# Nanobody substitutions against small ribosomal subunit protein uS5

The target was small ribosomal subunit protein uS5 from Armatimonadota.

Target sequence: MLTTKIDPDKLSLEERVVRTNKCQKTKKGGRTLSWSALVVVGDGNGYVGAGLGKARAIPDAIRKGVEAAKKNIIYVPIVNNTLPHEILVKEGAAEVLLKPASDGTGIVAGSSIRVILELAGVRNALAKSLGSSNAINICWATMKALKQMKRPDEVATLRETSLRTLMPWAAPMEEESVANEEQ

Starting nanobody, numbered sequentially along the chain: QVQLVESGGGSVQAGGSLRLSCAASGSIRSLGVTAWFRQAPGKGREGVAVIRGNKPSADAVKGRFTISQDNAKNTLYLQMNSLKPEDTAMYYCAALTASLNGDFGSLAKAMGYWGQGTQVTVSS

Structure prediction before any mutation:
């Protein structure tokens, strides 16, 4: 199996700011004001990334957030304009449930989750935040959930491997995978 | 870096029309938000119209001004019709590479690039 790095410069990325937050830090001489920006990038064709930028000015925080998001791009295996399966993921205090949905449903989700799914290219999904309402933690949980998504052919391969472990007389699927790697 | 240069300003009688242009030094298609702002003497900067993605929106002038852009020419436009003396202001184009939801106040704080402005004067 080959691991391929994702080059963000080869993707046609749309960028969206999910949230900006003012940050104040108290020092001896007074308060220091800075900004954070939670940014999502995606090509609408399965590639999506999220990042957090911090700077003294909002435009700079956004720029840093975009660059951070580009470094965290993942691939989401979208099937029939929806997610391949449901998943529940906890990240920090946030807990996110993602479900496939039929055509015409649209994305039924809170704003942080919706942006990620839209930029990934998901057209139909149900999503729910079940824990913390912190947008940053919800974003990280959603990214973790999408990173764990498996295509239907990957699920079928995993089930066949599990059957071979329990019933070793079944034909192995690994030989086909090894042949593909030799290309 | 994006450079923005406005043109098309000038003096016009009430009821007239002007079209402002804003030439971008880079690809305007890649910008998440493009907008026009204006500032009349003695007043704060006011949002006029915005394009987020492909969805234009006008706020201050209720159908008299139309924002558009030409991706091939890397140019943002503001078509101003039925001009009134209260439209007299310095007009600025602005851009941000990422899209951002929010009112014009929030957009103004987040804009990464601003033009130098072009003066529009409407006489009665």
């Amino acid at each position: 199996m080959l691991t391929t790095k994702i080059d963000p410069d080869k993707l046609s990325l749309e960028e969206r700011v999910v949230r900006t937050n003012k940050c104040q830090k108290t020092k001896k001489g007074g308060r220091t004001l800075s900004w954070s920006a939670l940014v999502v990038v995606g090509d609408g064709n399965g590639y999506v990334g999220a990042g957090l930028g911090k700077a003294r000015a909002i435009p700079d925080a956004i720029r840093k957030g975009v660059e951070a998001a580009k470094k965290n791009i993942i691939y989401v295996p979208i099937v029939n304009n929806t997610l391949p399966h449901e998943i529940l993921v906890k990240e920090g205090a946030a807990e996110v449930l993602l479900k496939p949905a039929s055509d015409g449903t649209g994305i039924v989700a809170g704003s942080s989750i919706r942006v990620i799914l839209e930029l990934a290219g998901v057209r139909n999904a149900l999503a729910k935040s079940l824990g913390s309402s912190n947008a940053i933690n919800i974003c990280w949980a959603t990214m973790k959930a999408l990173k764990q998504m498996k295509r239907p052919d990957e699920v079928a391969t995993l089930r066949e491997t599990s059957l071979r472990t329990l019933m070793p007389w079944a034909a192995p699927m690994e030989e086909e995978s090894v042949a593909n790697e030799e290309q | 870096q994006v450079q923005l240069v406005e043109s098309g300003g000038g003096s016009v009688q009430a009821g007239g029309s002007l079209r402002l242009s804003c030439a971008a030094s880079g690809s305007i298609r890649s910008l998440g938000v493009t907008a026009w702002f204006r500032q009349a003497p003695g007043k704060g900067r006011e949002g006029v119209a915005v394009i987020r993605g492909n969805k234009p929106s006008a706020d201050a002038v209720k159908g008299r001004f139309t924002i558009s852009q030409d991706n091939a020419k890397n140019t943002l436009y503001l078509q101003m019709n039925s001009l009134k003396p209260e439209d007299t202001a310095m007009y600025y184009c602005a851009a941000l590479t990422a899209s951002l939801n929010g009112d014009f106040g929030s957009l103004a704080k987040a804009m990464g690039y601003w033009g130098q402005g072009t003066q529009v004067t409407v006489s009665s």

All structures and binding outcomes described here were computed rather than measured.

## L96Y, S99R, L100Y and A110L

The candidate with L96Y, S99R, L100Y and A110L was a far poorer predicted binder than the starting nanobody. In the original CDR3 loop, L96 rested against the target's helical I62, L100 met its strand residue V17, and S99 formed backbone hydrogen bonds with its E15 and V17. Every substitution added bulk, possibly too much, and the complex could no longer be modelled reliably. The starting design remained the current lead.

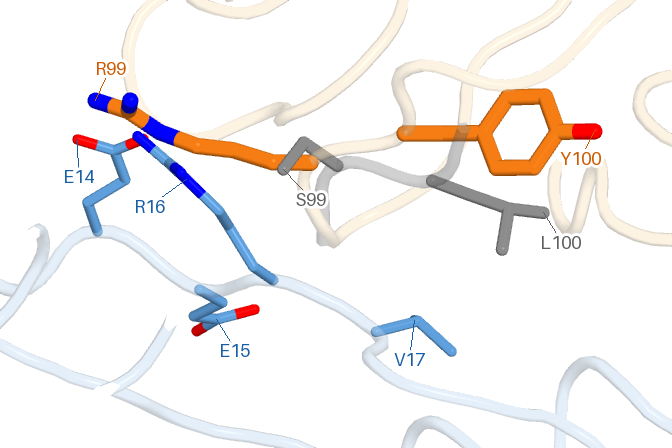
S99R and L100Y overlaid on the earlier pose near target E14, E15, R16 and V17, with old side chains gray, new ones orange and target residues blue. Dashes in these pictures mark polar contacts in a single prediction; the text goes by what most predictions agree on, which may be fewer bonds.

## L31F, G32A, K109L and G112A

Combining L31F, G32A, K109L and G112A gave a better predicted binder, which became the current lead. In CDR3, L109 lay against the target's I58 as lysine had, and A112 grazed target P59 as glycine had. The CDR1 positions 31 and 32 made no lasting target contact before or after. Leucine plausibly suited the nonpolar I58 better than a charged residue, though its contribution was not isolated.

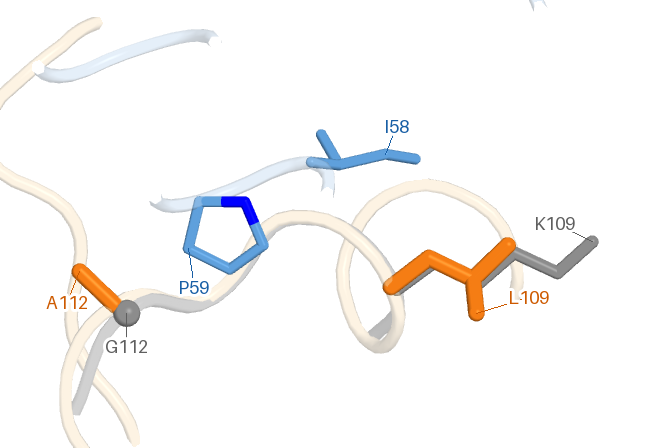
K109L and G112A beside target I58 and P59.

## T97K and S106I

T97K with S106I produced a better predicted binder and was carried forward. The nanobody's T97 had hydrogen-bonded to target E15, whereas the longer, positively charged K97 lay against that glutamate and formed a salt bridge. I106 lightly touched target T20 and I58, where serine had made no stable contact, and the unchanged A110 settled against I58. Both charge pairing and added nonpolar contact may have helped.

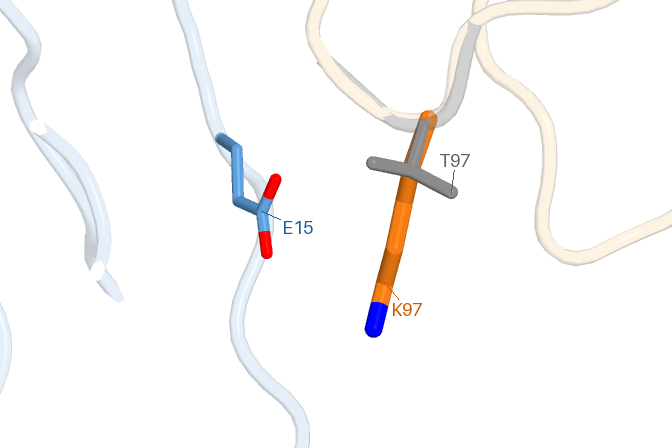
T97K beside target E15.

## S99I, I106V, L109F and A110G

A poorer predicted binder resulted from S99I, I106V, L109F and A110G, so the current lead stayed. I99 kept the backbone hydrogen bonds and added contact with target R16. However, the shorter V106 lost its light touch on the target, and F109 and G110 only skimmed I58, which leucine and alanine had met firmly. Looser contact with this helix probably outweighed any gain along the strand.

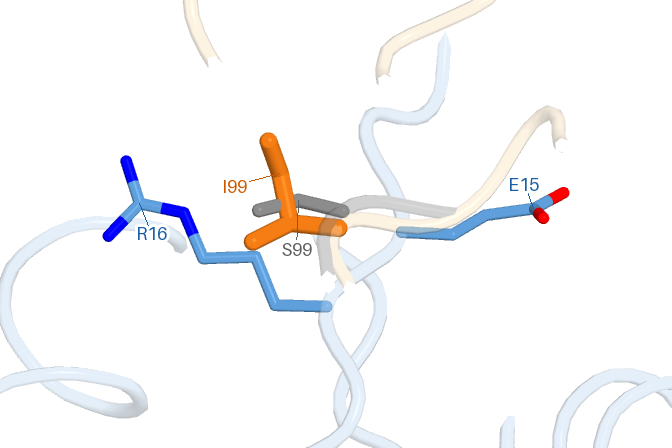
S99I beside target E15 and R16.

## V33T and G102A

With V33T and G102A, the candidate was about as good a predicted binder as the current lead, and was not adopted. Neither position 33 in CDR1 nor position 102 in CDR3 engaged the target consistently before or after, which fitted the unchanged outcome.

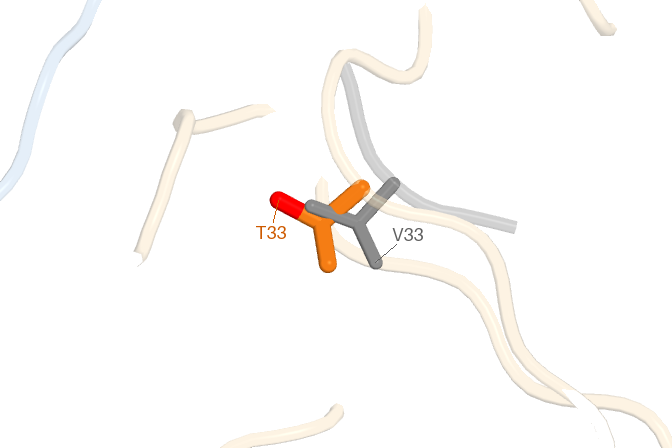
V33T, with no target residue close enough to be drawn.

## A98D, L100T, I106L and A110V

The set A98D, L100T, I106L and A110V made a much poorer predicted binder and was dropped. In the current lead, A98 sat against target E15, L100 against V17 and A110 against I58. Aspartate could have repelled E15, threonine offered V17 less nonpolar surface, and valine may have crowded I58. With no dependable placement of the candidate, these remained inferences.

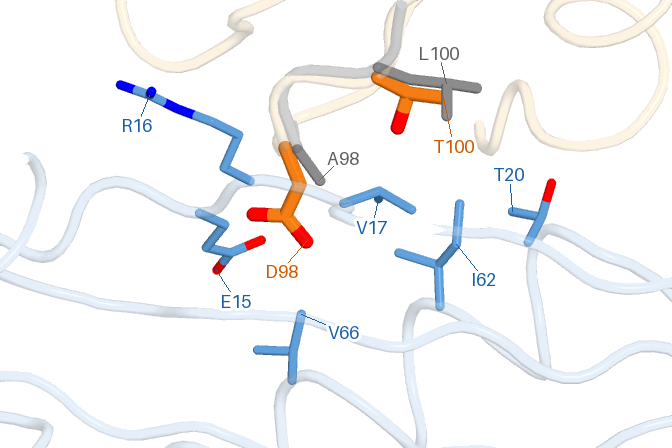
A98D and L100T overlaid on the earlier pose near target E15, R16, V17, T20, I62 and V66.

## L96S, S99P, L109H and A110V

L96S, S99P, L109H and A110V also yielded a far poorer predicted binder, with an uncertain binding mode, and were discarded. Serine and histidine replaced the leucines that had covered target I62 and I58. Proline lacks a backbone NH, so P99 would be expected to disrupt the hydrogen bonding to the target's strand.

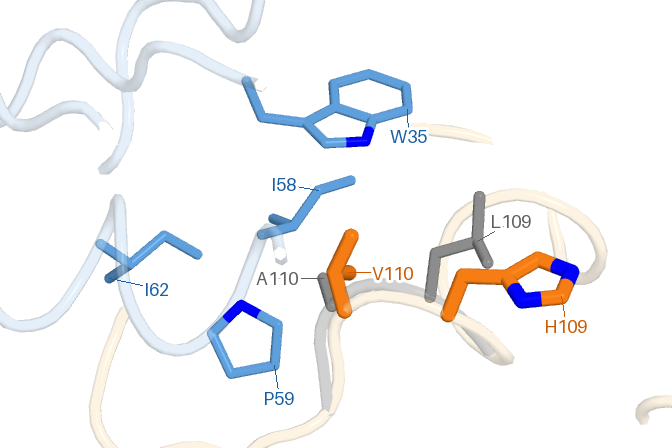
A110V and L109H overlaid on the earlier pose near target W35, I58, P59 and I62.

## P56T, S57Y, S99R and N101E

The candidate carrying P56T, S57Y, S99R and N101E was a better predicted binder and took over as the current lead. R99 preserved the backbone hydrogen bonds with target E15 and V17 and added contact with R16. Arginines can lie alongside one another despite their like charges. In this design, L109 also reached target W35.

The CDR2 positions 56 and 57, like CDR3 position 101, had no lasting target contact either way, although indirect effects were possible. S99R had also appeared in the first candidate, so that loss probably arose from its companions or their combination.

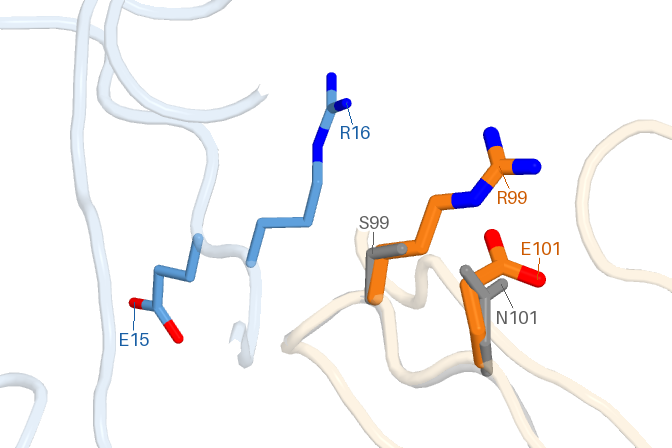
S99R and N101E beside target E15 and R16.

## L96I, A98K, L109F and A112F

Introducing L96I, A98K, L109F and A112F left a much poorer predicted binder, and the current lead was retained. Large side chains replaced the alanines next to target E15 and P59, while an aromatic ring replaced the leucine against W35 and I58. No reliable complex emerged. Crowding may have outweighed any attraction between K98 and the target's glutamate.

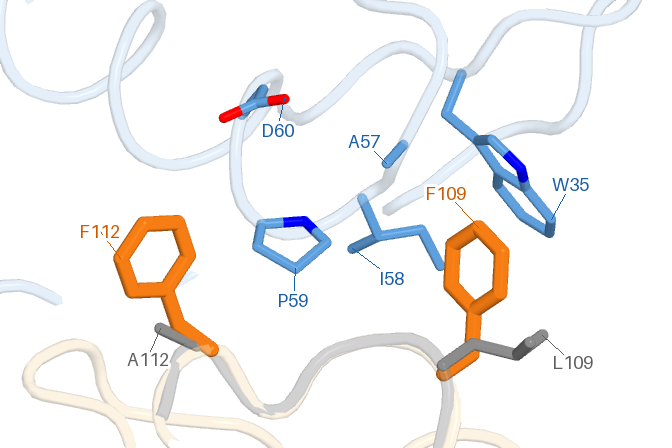
L109F and A112F overlaid on the earlier pose near target W35, A57, I58, P59 and D60.

## L96I, A98V, I106E and L109T

Together, L96I, A98V, I106E and L109T gave a far poorer predicted binder, which was set aside. V98 extended its contacts from target E15 to R16, V17 and I62, but much else loosened. I96 only brushed I62, E106 made no stable contact, and T109 lost W35 and merely grazed I58 and P59. The nanobody's K97 also lost its salt bridge, and A110 its firm contact with I58. More contacts at one position did not make up for losses across the loop.

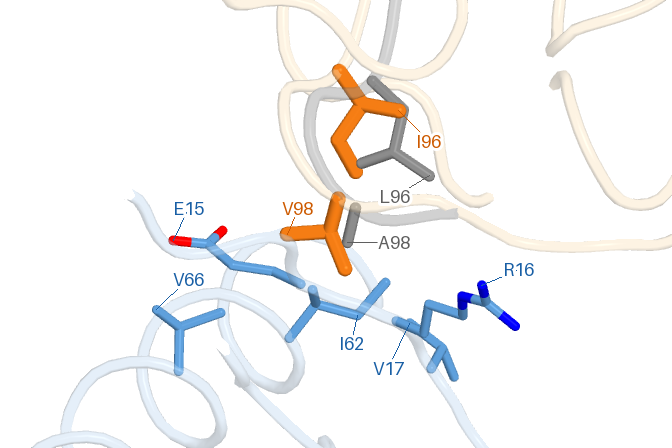
A98V and L96I beside target E15, R16, V17, I62 and V66.

## L96I, I106F, A110G and A112P

L96I, I106F, A110G and A112P made neither a better nor a poorer predicted binder, leaving the current lead in place. F106 sat firmly against target T20, W35 and I58, which isoleucine had only skimmed, and the unchanged L100 gained contact with I62. Meanwhile, I96 loosened from target I62 and G110 from I58, while P112 grazed P59 as alanine had. Gains and losses appeared to cancel.

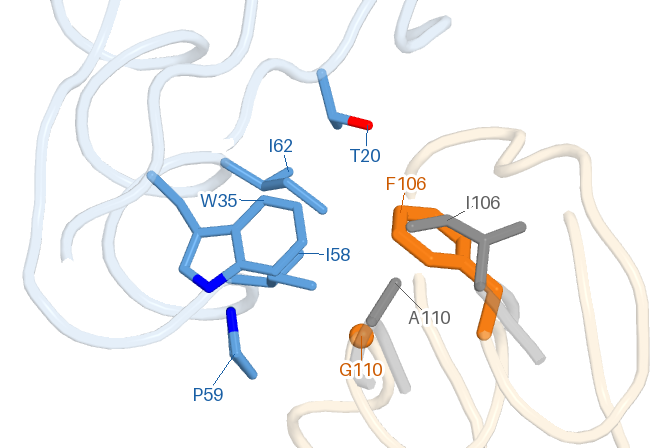
I106F and A110G beside target T20, W35, I58, P59 and I62.

## A98P, R99K, L109I and A110E

Predicted binding was far poorer with A98P, R99K, L109I and A110E, and none was kept. The candidate could not be placed with confidence. P98 may have distorted the backbone beside the strand-pairing position 99, and E110 put a charge where alanine had met the target's nonpolar I58. These changes obscured any effect of the milder R99K and L109I.

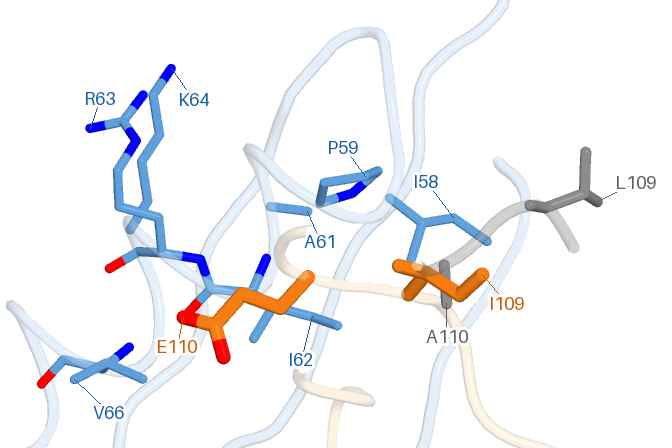
L109I and A110E overlaid on the earlier pose near target I58, P59, A61, I62, R63, K64 and V66.

## L100Q and A110P

The pair L100Q and A110P produced a much poorer predicted binder and was rejected. The nanobody's leucine and alanine had made nonpolar contacts with target V17 and I58, respectively. Glutamine's polar amide and proline's restricted backbone might each have disturbed that fit, but the modelled complex was too uncertain to tell.

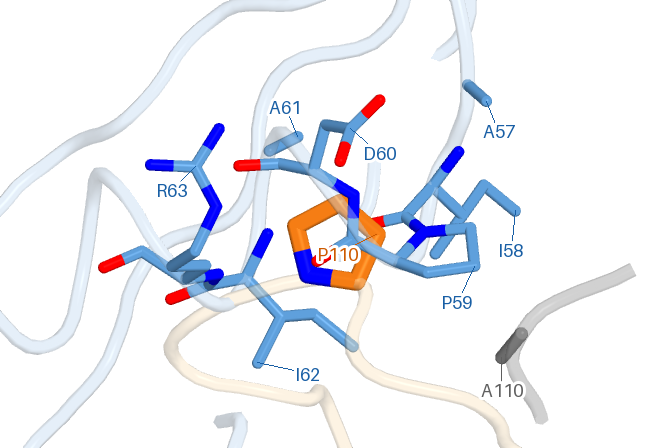
A110P overlaid on the earlier pose near target A57, I58, P59, D60, A61, I62 and R63.

## L109R and A110V

Compared with the current lead, the L109R and A110V candidate was a far poorer predicted binder and was not kept. Both positions had touched target I58, with L109 also meeting W35. A long, charged side chain next to a branched one probably fitted this nonpolar patch badly, and no trustworthy binding mode was found.

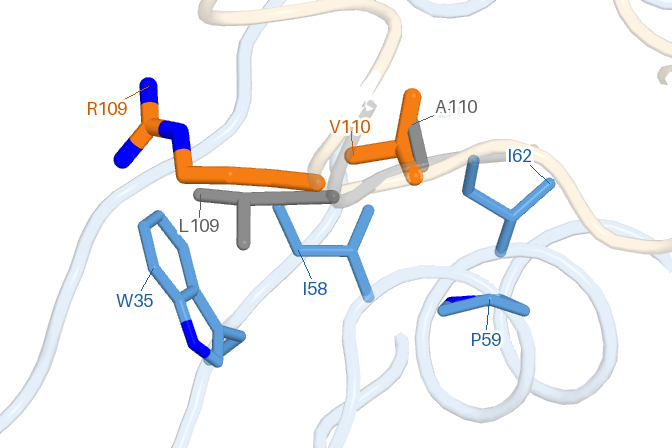
L109R and A110V overlaid on the earlier pose near target W35, I58, P59 and I62.

## L96F, R99K, L109M and A110L

A much poorer predicted binder came from L96F, R99K, L109M and A110L, so the current lead stood. The residues that had faced target I62, W35 and I58 stayed hydrophobic but changed in size or shape, and lysine replaced the arginine beside target R16. The complex became uncertain, suggesting that preserving chemical class was not enough.

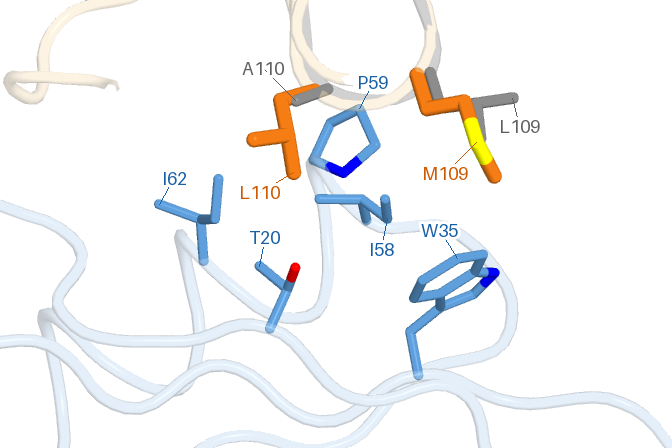
L109M and A110L overlaid on the earlier pose near target T20, W35, I58, P59 and I62.

## L100Y and A110W

L100Y plus A110W was a far poorer predicted binder and went no further. Bulky rings replaced the residues that had fitted against target V17 and I58, and no convincing complex was obtained. Tryptophan in an alanine-sized space seemed especially likely to clash, although neither substitution was tested alone.

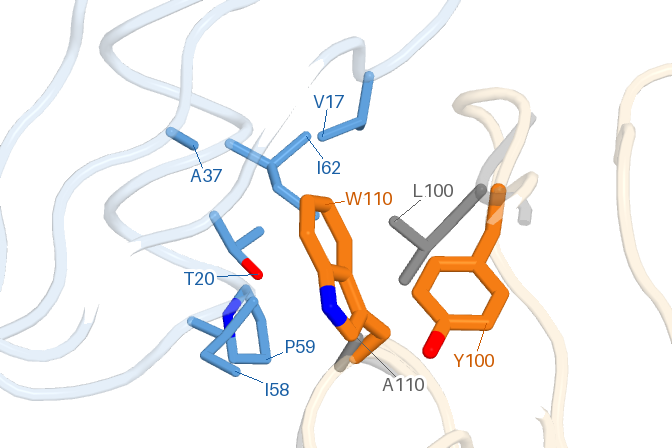
A110W and L100Y overlaid on the earlier pose near target V17, T20, A37, I58, P59 and I62.

## L96G and L109Y

Substituting L96G and L109Y gave a much poorer predicted binder, leaving the current lead unchanged. Glycine removed the side chain that had met target I62, and tyrosine put a rigid ring where leucine had fitted against W35 and I58. Disturbing both helix contacts may explain why the nanobody could no longer be placed reliably.

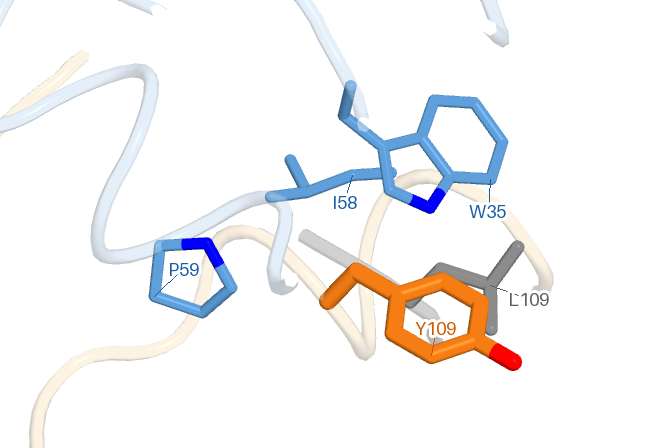
L109Y beside target W35, I58 and P59.

## The resulting design

The best design carried L31F, G32A, P56T, S57Y, T97K, S99R, N101E, S106I, K109L and G112A. It was a far better predicted binder than the starting nanobody, with a confidently modelled interface.

Final sequence: QVQLVESGGGSVQAGGSLRLSCAASGSIRSFAVTAWFRQAPGKGREGVAVIRGNKTYADAVKGRFTISQDNAKNTLYLQMNSLKPEDTAMYYCAALKARLEGDFGILALAMAYWGQGTQVTVSS

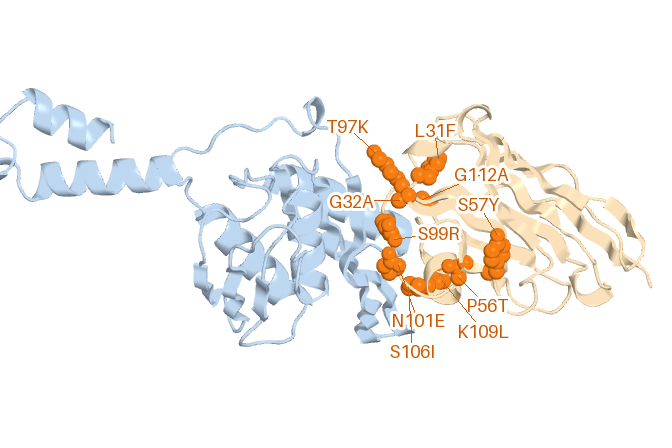
The whole final complex, with the target pale blue, the nanobody pale orange and side chains that differ from the start as orange spheres.

## What the predictions favored against this target

CDR3 carried the interface. Along the target's strand, the predictions favored a positive K97 paired with target E15, a small A98, and a residue at 99 able to form backbone hydrogen bonds with E15 and V17. The best design used arginine there, lying against target R16, and L100 to cover target V17.

Around the target's helix, the predictions favored closely fitting aliphatic side chains: L96 against target I62, L109 against W35 and I58, and A110 against I58. Position 106 accommodated isoleucine or phenylalanine, the latter making fuller contact in a candidate with no net predicted gain.

The predictions argued against proline at 98 or 99, replacing L100 or L109, and drastic size changes at 96. Every candidate with a residue larger than alanine at 110 was a far poorer predicted binder, while glycine loosened the contact. Because substitutions always came in groups, these preferences were inferred from recurring patterns.